The target is holo-[acyl-carrier-protein] synthase: MIIGVGIDVVDIARFGETLHRTPALLDRLFTEEERGLGIASLAARFATKEALAKALGAPVGLHWTDARVVTNDDGKPSLEIGGSVQARANDLGVDSFHVSMSHDAGVASAIVIAEG

The starting nanobody, numbered sequentially along its chain: QVQLVETGGGLVQPGGSLRLSCTASGFTFGEYRMNWVRQAPGKGLEWLSGIDDDGSSAYYADSVKGRFTISRDNAKNTLYLQMNSLQPDDTAVYFCAKASRFLLRVTPGDPGAIWGQGTQVTVSS

Predicted complex (target, then binder):
């Protein structure tokens, strides 16, 4: 049963400028494993985390680093969640997520489907 | 484990051209910005060029702008540097490199950077 759906779109160049201007945001938005990624890949991860928050009903108190986007060898994305994100998923009865992310034409986009 | 392997170096006359290749393994190459750096005899590391993870933008140091072209083929996990109009002071060991953190050029101050063994380029008449 679908519990929530979220979509988000991020301008890659503008996101890169924001990270350049405010370097501490890299640490606040991304896990250590994510911080070395290139700008298009970071923008896609940010879009995924925004979409995740929307799929969980946009609650207050979600920590960005409590979710990590991982890719397998074929580039297929999935979510690893913990802390505040796991707690919210449990409250909603969410037991799995479906993720797609892409970037093209200067834009990164992501969709997250929460299922329970 | 992460590996970067540079090839394509050699001896070339002034004004000549070389194309360097760097084959990557052990990480998702297409998700990372990649760089070329060099080390001339008795000198420190010099950043030359970088290219974004999707290949959409490339960046160059003033010393090589207009002569060198960086490119990548993410399907082959390979980074390239086309070097034209080579001069004797281009003589160096050339490395491809992955920075430890977004926004960093690969510089002497990035202790988490990963690079290969390098390939020697010698420009001599």
């Amino acid at each position: 049963m679908i519990i929530g759906v979220g979509i988000d779109v991020v301008d890659i160049a503008r996101f890169g400028e924001t990270l350049h201007r405010t370097p501490a945001l890299l640490d606040r938005l991304f896990t250590e494993e994510e911080r070395g990624l290139g700008i298009a890949s970071l923008a896609a991860r940010f879009a995924t985390k925004e979409a995740l928050a929307k799929a969980l009903g946009a609650p207050v108190g979600l920590h960005w680093t409590d979710a990590r986007v991982v890719t397998n060898d074929d580039g297929k994305p999935s979510l690893e969640i913990g802390g505040s994100v796991q707690a919210r998923a449990n409250d909603l009865g969410v037991d799995s997520f479906h993720v797609s992310m892409s970037h093209d034409a200067g834009v990164a986009s992501a969709i997250v489907i929460a299922e329970g | 484990q992460v590996q970067l392997v540079e090839t394509g170096g050699g001896l070339v006359q002034p004004g000549g051209s070389l194309r360097l290749s760097c084959t990557a393994s052990g990480f998702t190459f297409g998700e990372y910005r990649m760089n070329w750096v060099r080390q001339a005899p008795g000198k420190g590391l010099e950043w030359l060029s970088g290219i974004d993870d999707d290949g959409s933008s490339a960046y160059y140091a003033d010393s090589v702008k207009g002569r060198f072209t960086i490119s990548r083929d993410n399907a082959k996990n390979t980074l390239y540097l086309q070097m034209n109009s080579l001069q004797p002071d281009d003589t160096a060991v050339y490395f491809c490199a992955k920075a430890s953190r977004f926004l960093l050029r690969v510089t002497p101050g990035d202790p988490g950077a990963i690079w290969g063994q390098g390939t020697q380029v010698t420009v001599s008449s």

Every gain or loss described here, like every structure, is a computational estimate rather than a measurement.

The first candidate carries Gly30→Asp + Glu31→Asn + Arg33→Tyr + Ser100→Phe, which, from what the model says, likely diminishes binding greatly. In the starting binder, Glu31 of CDR1 forms a salt bridge with target Arg45 and a hydrogen bond to target Thr71, while the other three residues only graze the surface. Asparagine cannot supply that charge, a plausible cause, but the candidate has no reliable pose to inspect. The starting sequence remains the working design.

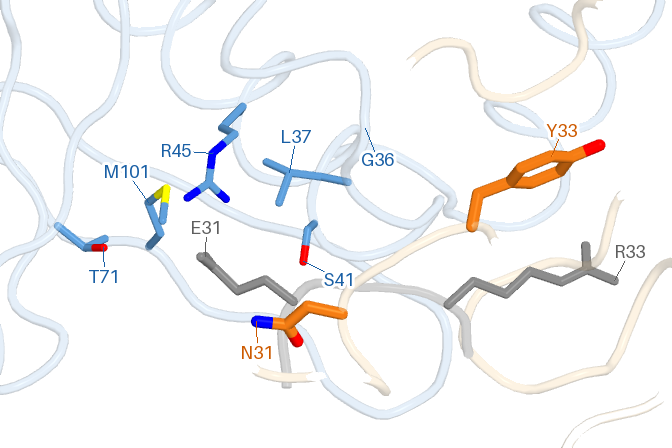
Glu31→Asn + Arg33→Tyr near target Ser41, Arg45 and Thr71, with old side chains in gray, new ones in orange and target residues in blue. These views use one predicted model apiece and draw its polar contacts as dashes; a bond that most other predictions lack is treated as absent in the text.

The predicted outcome of Arg33→Ala + Leu103→Pro is a gain in binding, and this becomes the working design. In CDR3, Pro103 gives up most of the leucine's contact with target His20, but neighbouring Phe102 now packs against that histidine, and binder Leu104 settles onto target Gly36 and Gly38. Ala33 in CDR1 brushes target Gly38, as the arginine did. CDR3 may be seating better, though neither mutation can be credited alone.

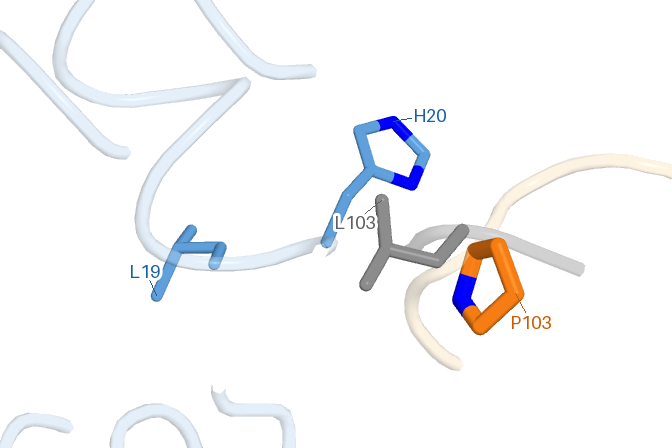
Leu103→Pro beside target Leu19 and His20.

Under Thr28→Asp + Tyr32→Leu + Arg101→Tyr + Leu104→Met, predicted binding is far worse. The model cannot place this binder with confidence, so only the old contacts offer clues. Binder Tyr32 and Leu104 lie against the target's Gly36–Gly38 loop, and binder Arg101 pairs with target Asp27. Tyrosine cannot replace that salt bridge, and reshaping both loop contacts may add to the cost.

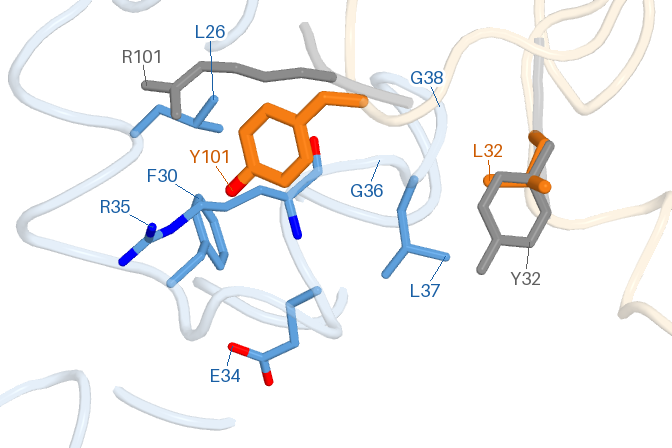
Arg101→Tyr + Tyr32→Leu, overlaid on the earlier pose, with target Leu26, Arg35, Gly36 and Leu37.

The binder with Gly30→Ser + Ser100→Ala is expected to bind more avidly than the working design, and it takes over that role. The contacts do not explain the gain. Binder position 30 still skims target Ser41, position 100 still skims target Arg35 and Gly36, and binder Arg101 actually loses its packing against target Leu26.

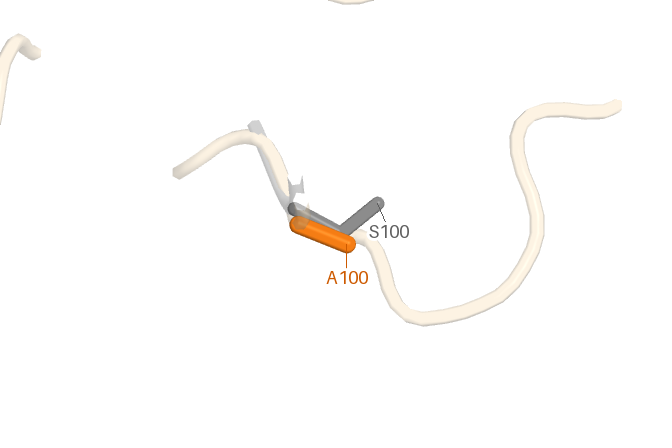
Ser100→Ala in the binder.

According to the model, Glu31→Leu + Ala33→Gln + Asp53→Tyr + Phe102→Val likely weakens binding severely. No trustworthy complex emerges. In the working design, Asp53 of CDR2 hydrogen-bonds to the backbone of target Ile39, Ala40 and Ser41, at the start of a helix, where exposed amides welcome a carboxylate. Tyrosine is poorly suited to that job. Leucine at 31 also forfeits the salt bridge to target Arg45, and valine at 102 probably underfills the target's hydrophobic patch around Leu19, Leu26 and Ile39.

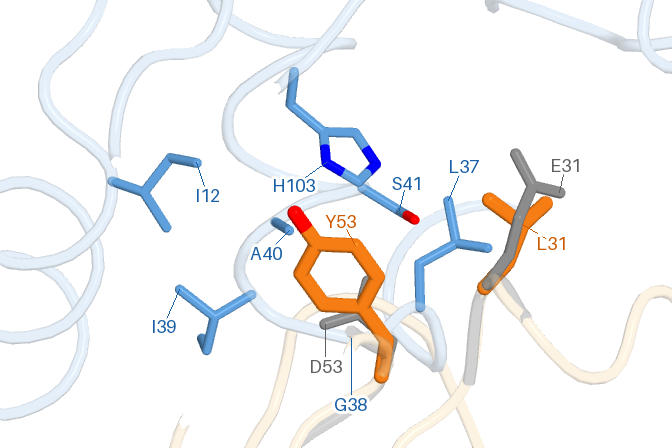
Asp53→Tyr + Glu31→Leu, overlaid on the earlier pose, with target Leu37 through Ser41.

The computed outcome of Ala33→Phe + Phe102→Tyr + Leu104→Lys + Arg105→Pro is a loss of binding, so the working design stands. Binder Tyr102 keeps the backbone hydrogen bond to target Arg35, but leaves target Leu19, His20 and Leu26 and lies against Gly38, Ile39 and Leu42. Perhaps the hydroxyl is unwelcome in so greasy a site. Binder positions 104 and 54 also lose their packing, so the blame may be shared.

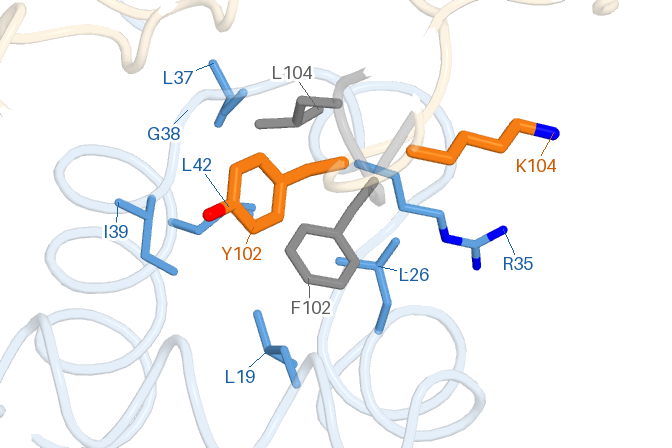
Phe102→Tyr + Leu104→Lys with target Leu19, Leu26, Ile39 and Leu42.

Under Ala99→Gly + Leu104→Lys, modelled binding is much worse. The pose becomes uncertain. Binder Ala99 only brushes target Gly36, whereas Leu104 rests against target Gly36 and Gly38, which makes the lysine the obvious suspect. Yet the previous candidate holds a pose with that same lysine, so extra flexibility from a glycine at the base of CDR3 may matter too.

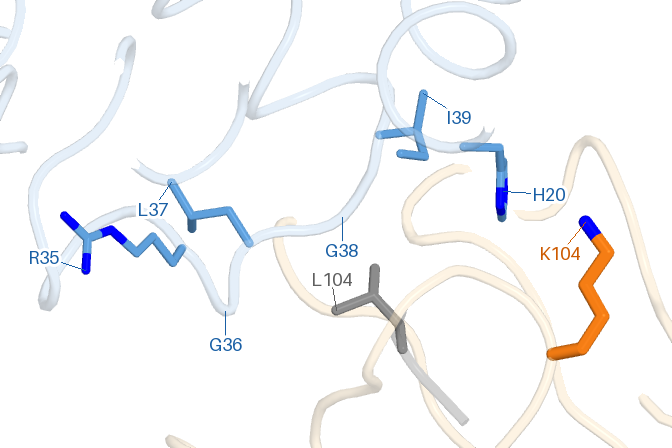
Leu104→Lys, overlaid on the earlier pose, with target His20, Gly36 and Gly38.

With Tyr32→Asn + Asp53→Ser + Asp54→Lys + Leu104→Tyr, the binder is predicted to bind far less avidly than the working design. It finds no convincing position on the target. Serine would struggle to reproduce the helix-capping hydrogen bonds of binder Asp53, and replacing Asp54, which sits against target Ala40, with lysine brings positive charge toward the helix's positive end. Losing the Tyr32 ring may compound matters.

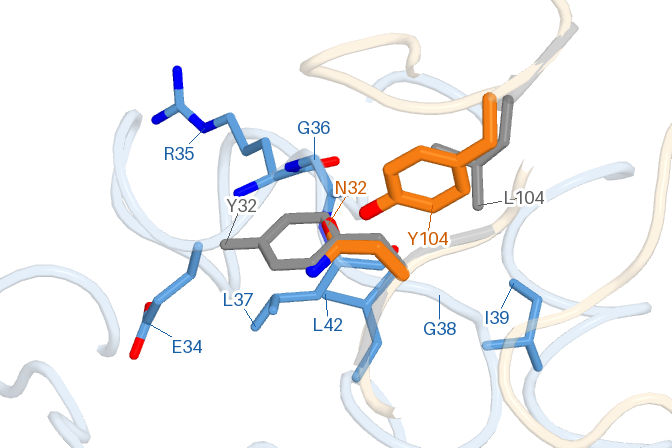
Leu104→Tyr + Tyr32→Asn, overlaid on the earlier pose, with target Arg35 through Ile39.

From what the model says, Tyr32→Ser + Asp53→Trp + Ala100→Thr + Arg101→Leu likely diminishes binding sharply. Again there is no dependable structure to read. The binder gives up its ring against target Gly36 and Leu37, its carboxylate at the helix tip and its positive partner for target Asp27. Larger or greasier side chains at 53 and 101 apparently do not compensate, though the individual costs cannot be separated.

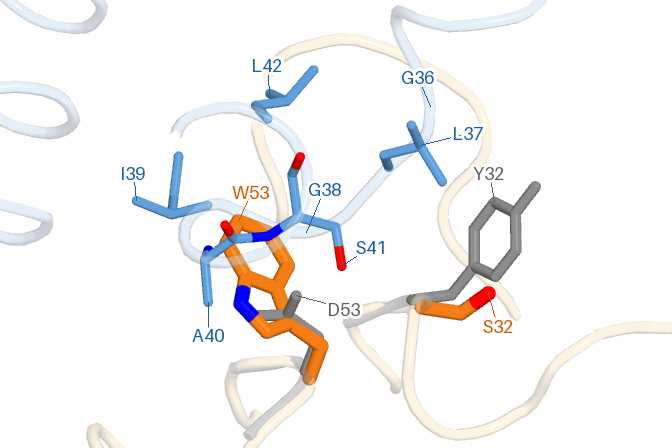
Asp53→Trp + Tyr32→Ser, overlaid on the earlier pose, with target Gly36 through Leu42.

The predicted outcome of Ser30→Ile + Glu31→Asp + Tyr32→Asp + Asp54→Pro is a large loss of binding. Binder Asp31 still reaches target Arg45, and Pro54 still rests on target Ala40. Packing suffers elsewhere: Asp32 hardly meets target Gly36 and Leu37, position 31 no longer packs against that leucine, and binder Phe102 loses target Ile39. Keeping the salt bridge does not seem to be enough when the surrounding fit loosens.

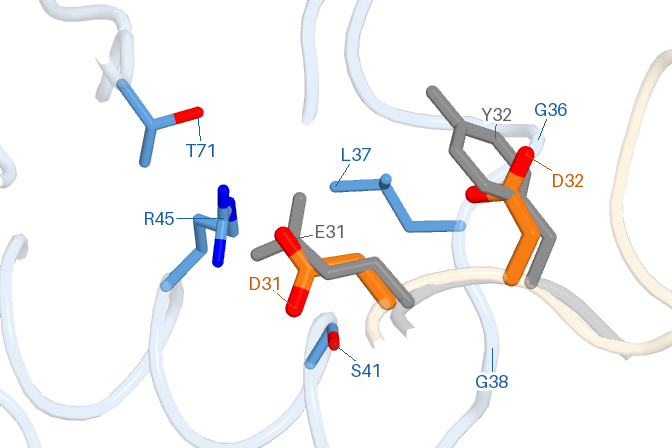
Glu31→Asp + Tyr32→Asp with target Gly36, Leu37, Ser41 and Arg45.

Under Ala58→Thr + Pro103→Gly + Leu104→Lys + Pro108→Glu, predicted binding is better, and all four mutations enter the working design. Lys104 abandons the leucine's packing, Gly103 just brushes target His20, and Thr58 in CDR2 and Glu108 in CDR3 make no lasting contact. However, binder Arg101 trades packing against target Arg35 for Leu26, and binder Phe102 adds target Leu42. Removing two prolines may let CDR3 seat these residues better. Lys104 is at least tolerable in this setting.

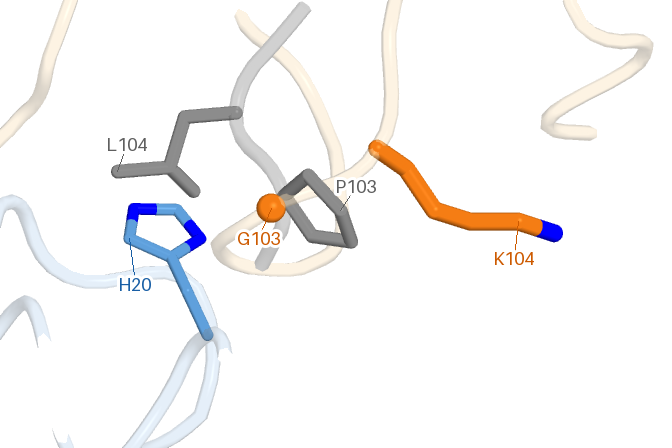
Leu104→Lys + Pro103→Gly near target His20, with the old binder overlaid on the new pose.

The binder with Glu31→Asp + Arg101→Gln is expected to bind much less avidly than the working design. This time the shorter Asp31 misses target Arg45 and Thr71, although it still holds Leu37, Gly38 and Ser41. Binder Gln101 stays against target Leu26 but has no charge to offer Asp27. Since the packing largely survives, the two lost salt bridges are the likeliest explanation.

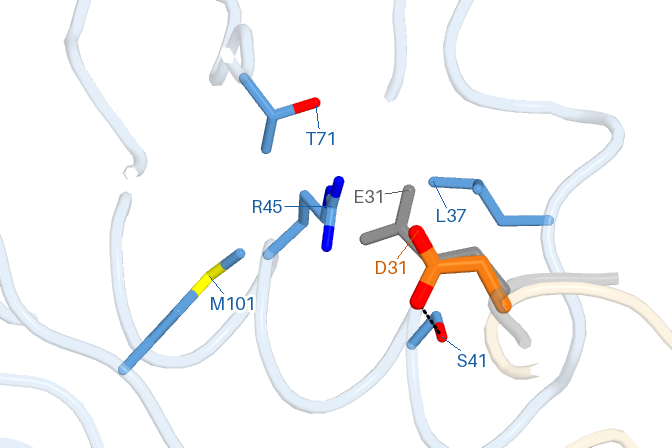
Glu31→Asp with target Leu37, Ser41, Arg45 and Thr71.

By the model's account, Glu31→Thr + Ala99→Glu likely reduces binding a great deal. The complex is too uncertain to interpret directly. Threonine has neither the length nor the charge that binder Glu31 uses to engage target Arg45, and glutamate at 99 adds bulk and charge where a small alanine lies close to target Gly36. Either could be responsible.

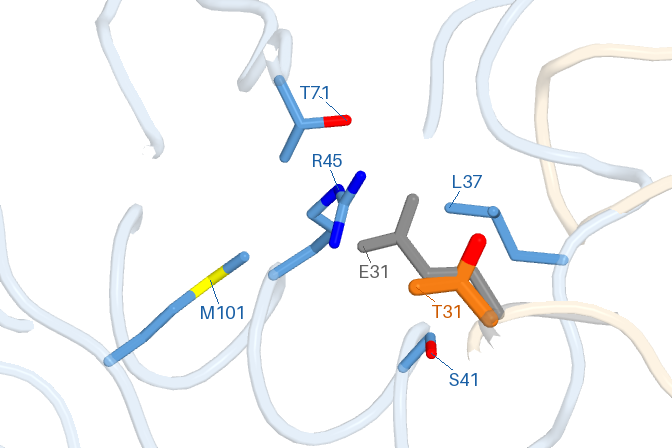
Glu31→Thr, overlaid on the earlier pose, with target Ser41, Arg45 and Thr71.

For Ser30→Trp + Arg101→Ala, the computed outcome is a steep loss of binding. Binder Trp30 finds a new contact at target Gly75, while Ala101 loses both the packing against target Leu26 and the salt bridge to Asp27. Alanine also removes a positive charge from beside target Arg35, but any relief appears to be outweighed, whether by those losses or by a cost of the tryptophan itself.

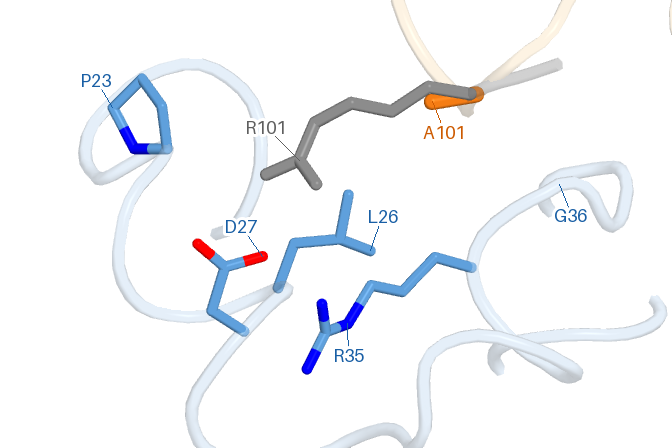
Arg101→Ala with target Pro23, Leu26, Asp27 and Arg35.

Under Ala99→Gly + Gly103→Pro, modelled binding is far worse. No clear pose remains, although these binder residues make only glancing contact with target Gly36 and His20, respectively. Proline at 103 is compatible with earlier working designs, so suspicion falls more on Gly99, presumably acting through the conformation of CDR3.

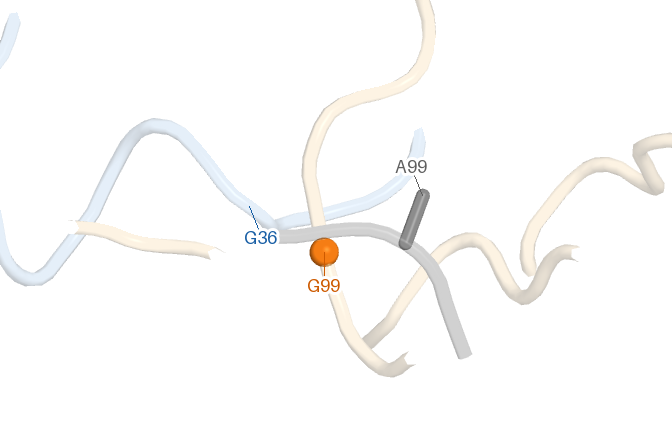
Ala99→Gly beside target Gly36.

Carrying Thr28→Ala + Ser30→Gly + Ala33→Gln + Lys104→Leu, the binder is predicted to bind far less avidly than the working design. The restored Leu104 does not recover its former packing. Binder Glu31 stops packing against target Leu37 and binder Asp54 against target Ala40, while binder Ala100 gains a backbone hydrogen bond to target Gly36. This suggests a shift in seating, but hardly accounts for so large a drop.

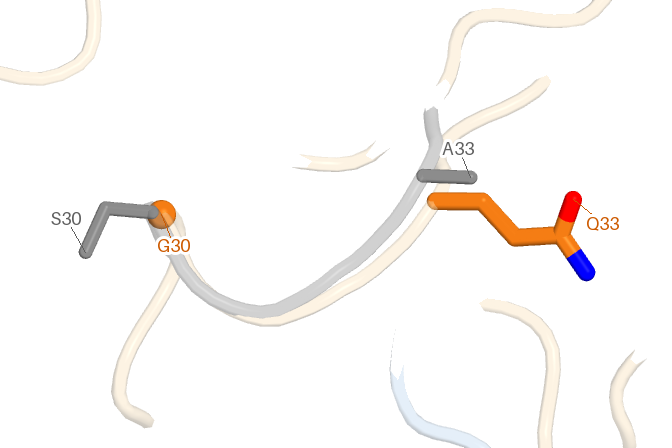
Ala33→Gln + Ser30→Gly in the binder.

From what the model says, Ala99→Gly + Glu108→Pro likely diminishes binding greatly, leaving the working design unchanged. The contacts reveal little: Gly99 still grazes target Gly36, position 108 stays off the interface, and binder Glu31 loses its packing against target Leu37. Every candidate with Gly99 fares badly, which suggests that alanine helps organize CDR3, although that mutation is never tested alone.

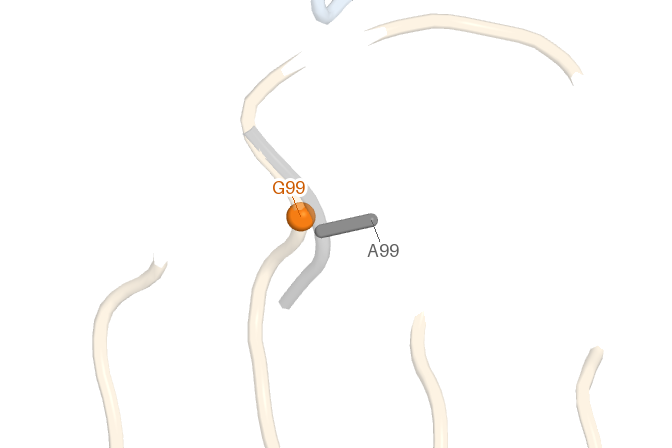
Ala99→Gly in the binder's CDR3.

The best design overall carries Gly30→Ser + Arg33→Ala + Ala58→Thr + Ser100→Ala + Leu103→Gly + Leu104→Lys + Pro108→Glu. It is predicted to bind far better than the starting nanobody, and its interface is modelled with confidence.

Its sequence is: QVQLVETGGGLVQPGGSLRLSCTASGFTFSEYAMNWVRQAPGKGLEWLSGIDDDGSSTYYADSVKGRFTISRDNAKNTLYLQMNSLQPDDTAVYFCAKAARFGKRVTEGDPGAIWGQGTQVTVSS

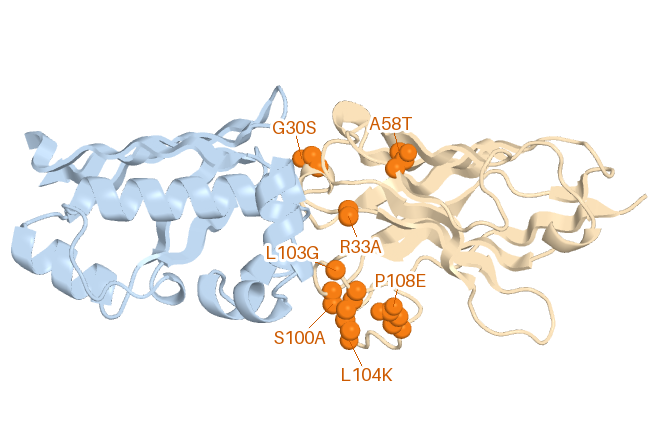
The whole final complex, with the target in pale blue, the binder in pale orange and side chains that differ from the start as orange spheres.

For this target, the predictions favor a binder that grips the Gly36–Gly38 loop and its flanking helices with all three CDRs. In CDR1, they favor glutamate at 31, which reaches target Arg45 more dependably than aspartate, and a broad ring like Tyr32 against target Gly36 and Leu37. In CDR2, they favor a compact carboxylate at 53 to cap the helix beginning at target Ile39, with binder Asp52 and Asp54 packed alongside. In CDR3, they favor a long, positive Arg101 that spans target Leu26 and Asp27, and a nonpolar aromatic Phe102 among target Leu19, His20, Leu26, Ile39 and Leu42.

The predicted gains all leave these anchors intact and alter their surroundings, with small side chains ending up at binder positions 30, 33, 100 and 103. The models argue against removing the charges at 31, 53 or 101, shrinking the ring at 32, shrinking or hydroxylating the one at 102, and putting glycine at 99. Because every candidate combines mutations, each of these single-position preferences remains an inference.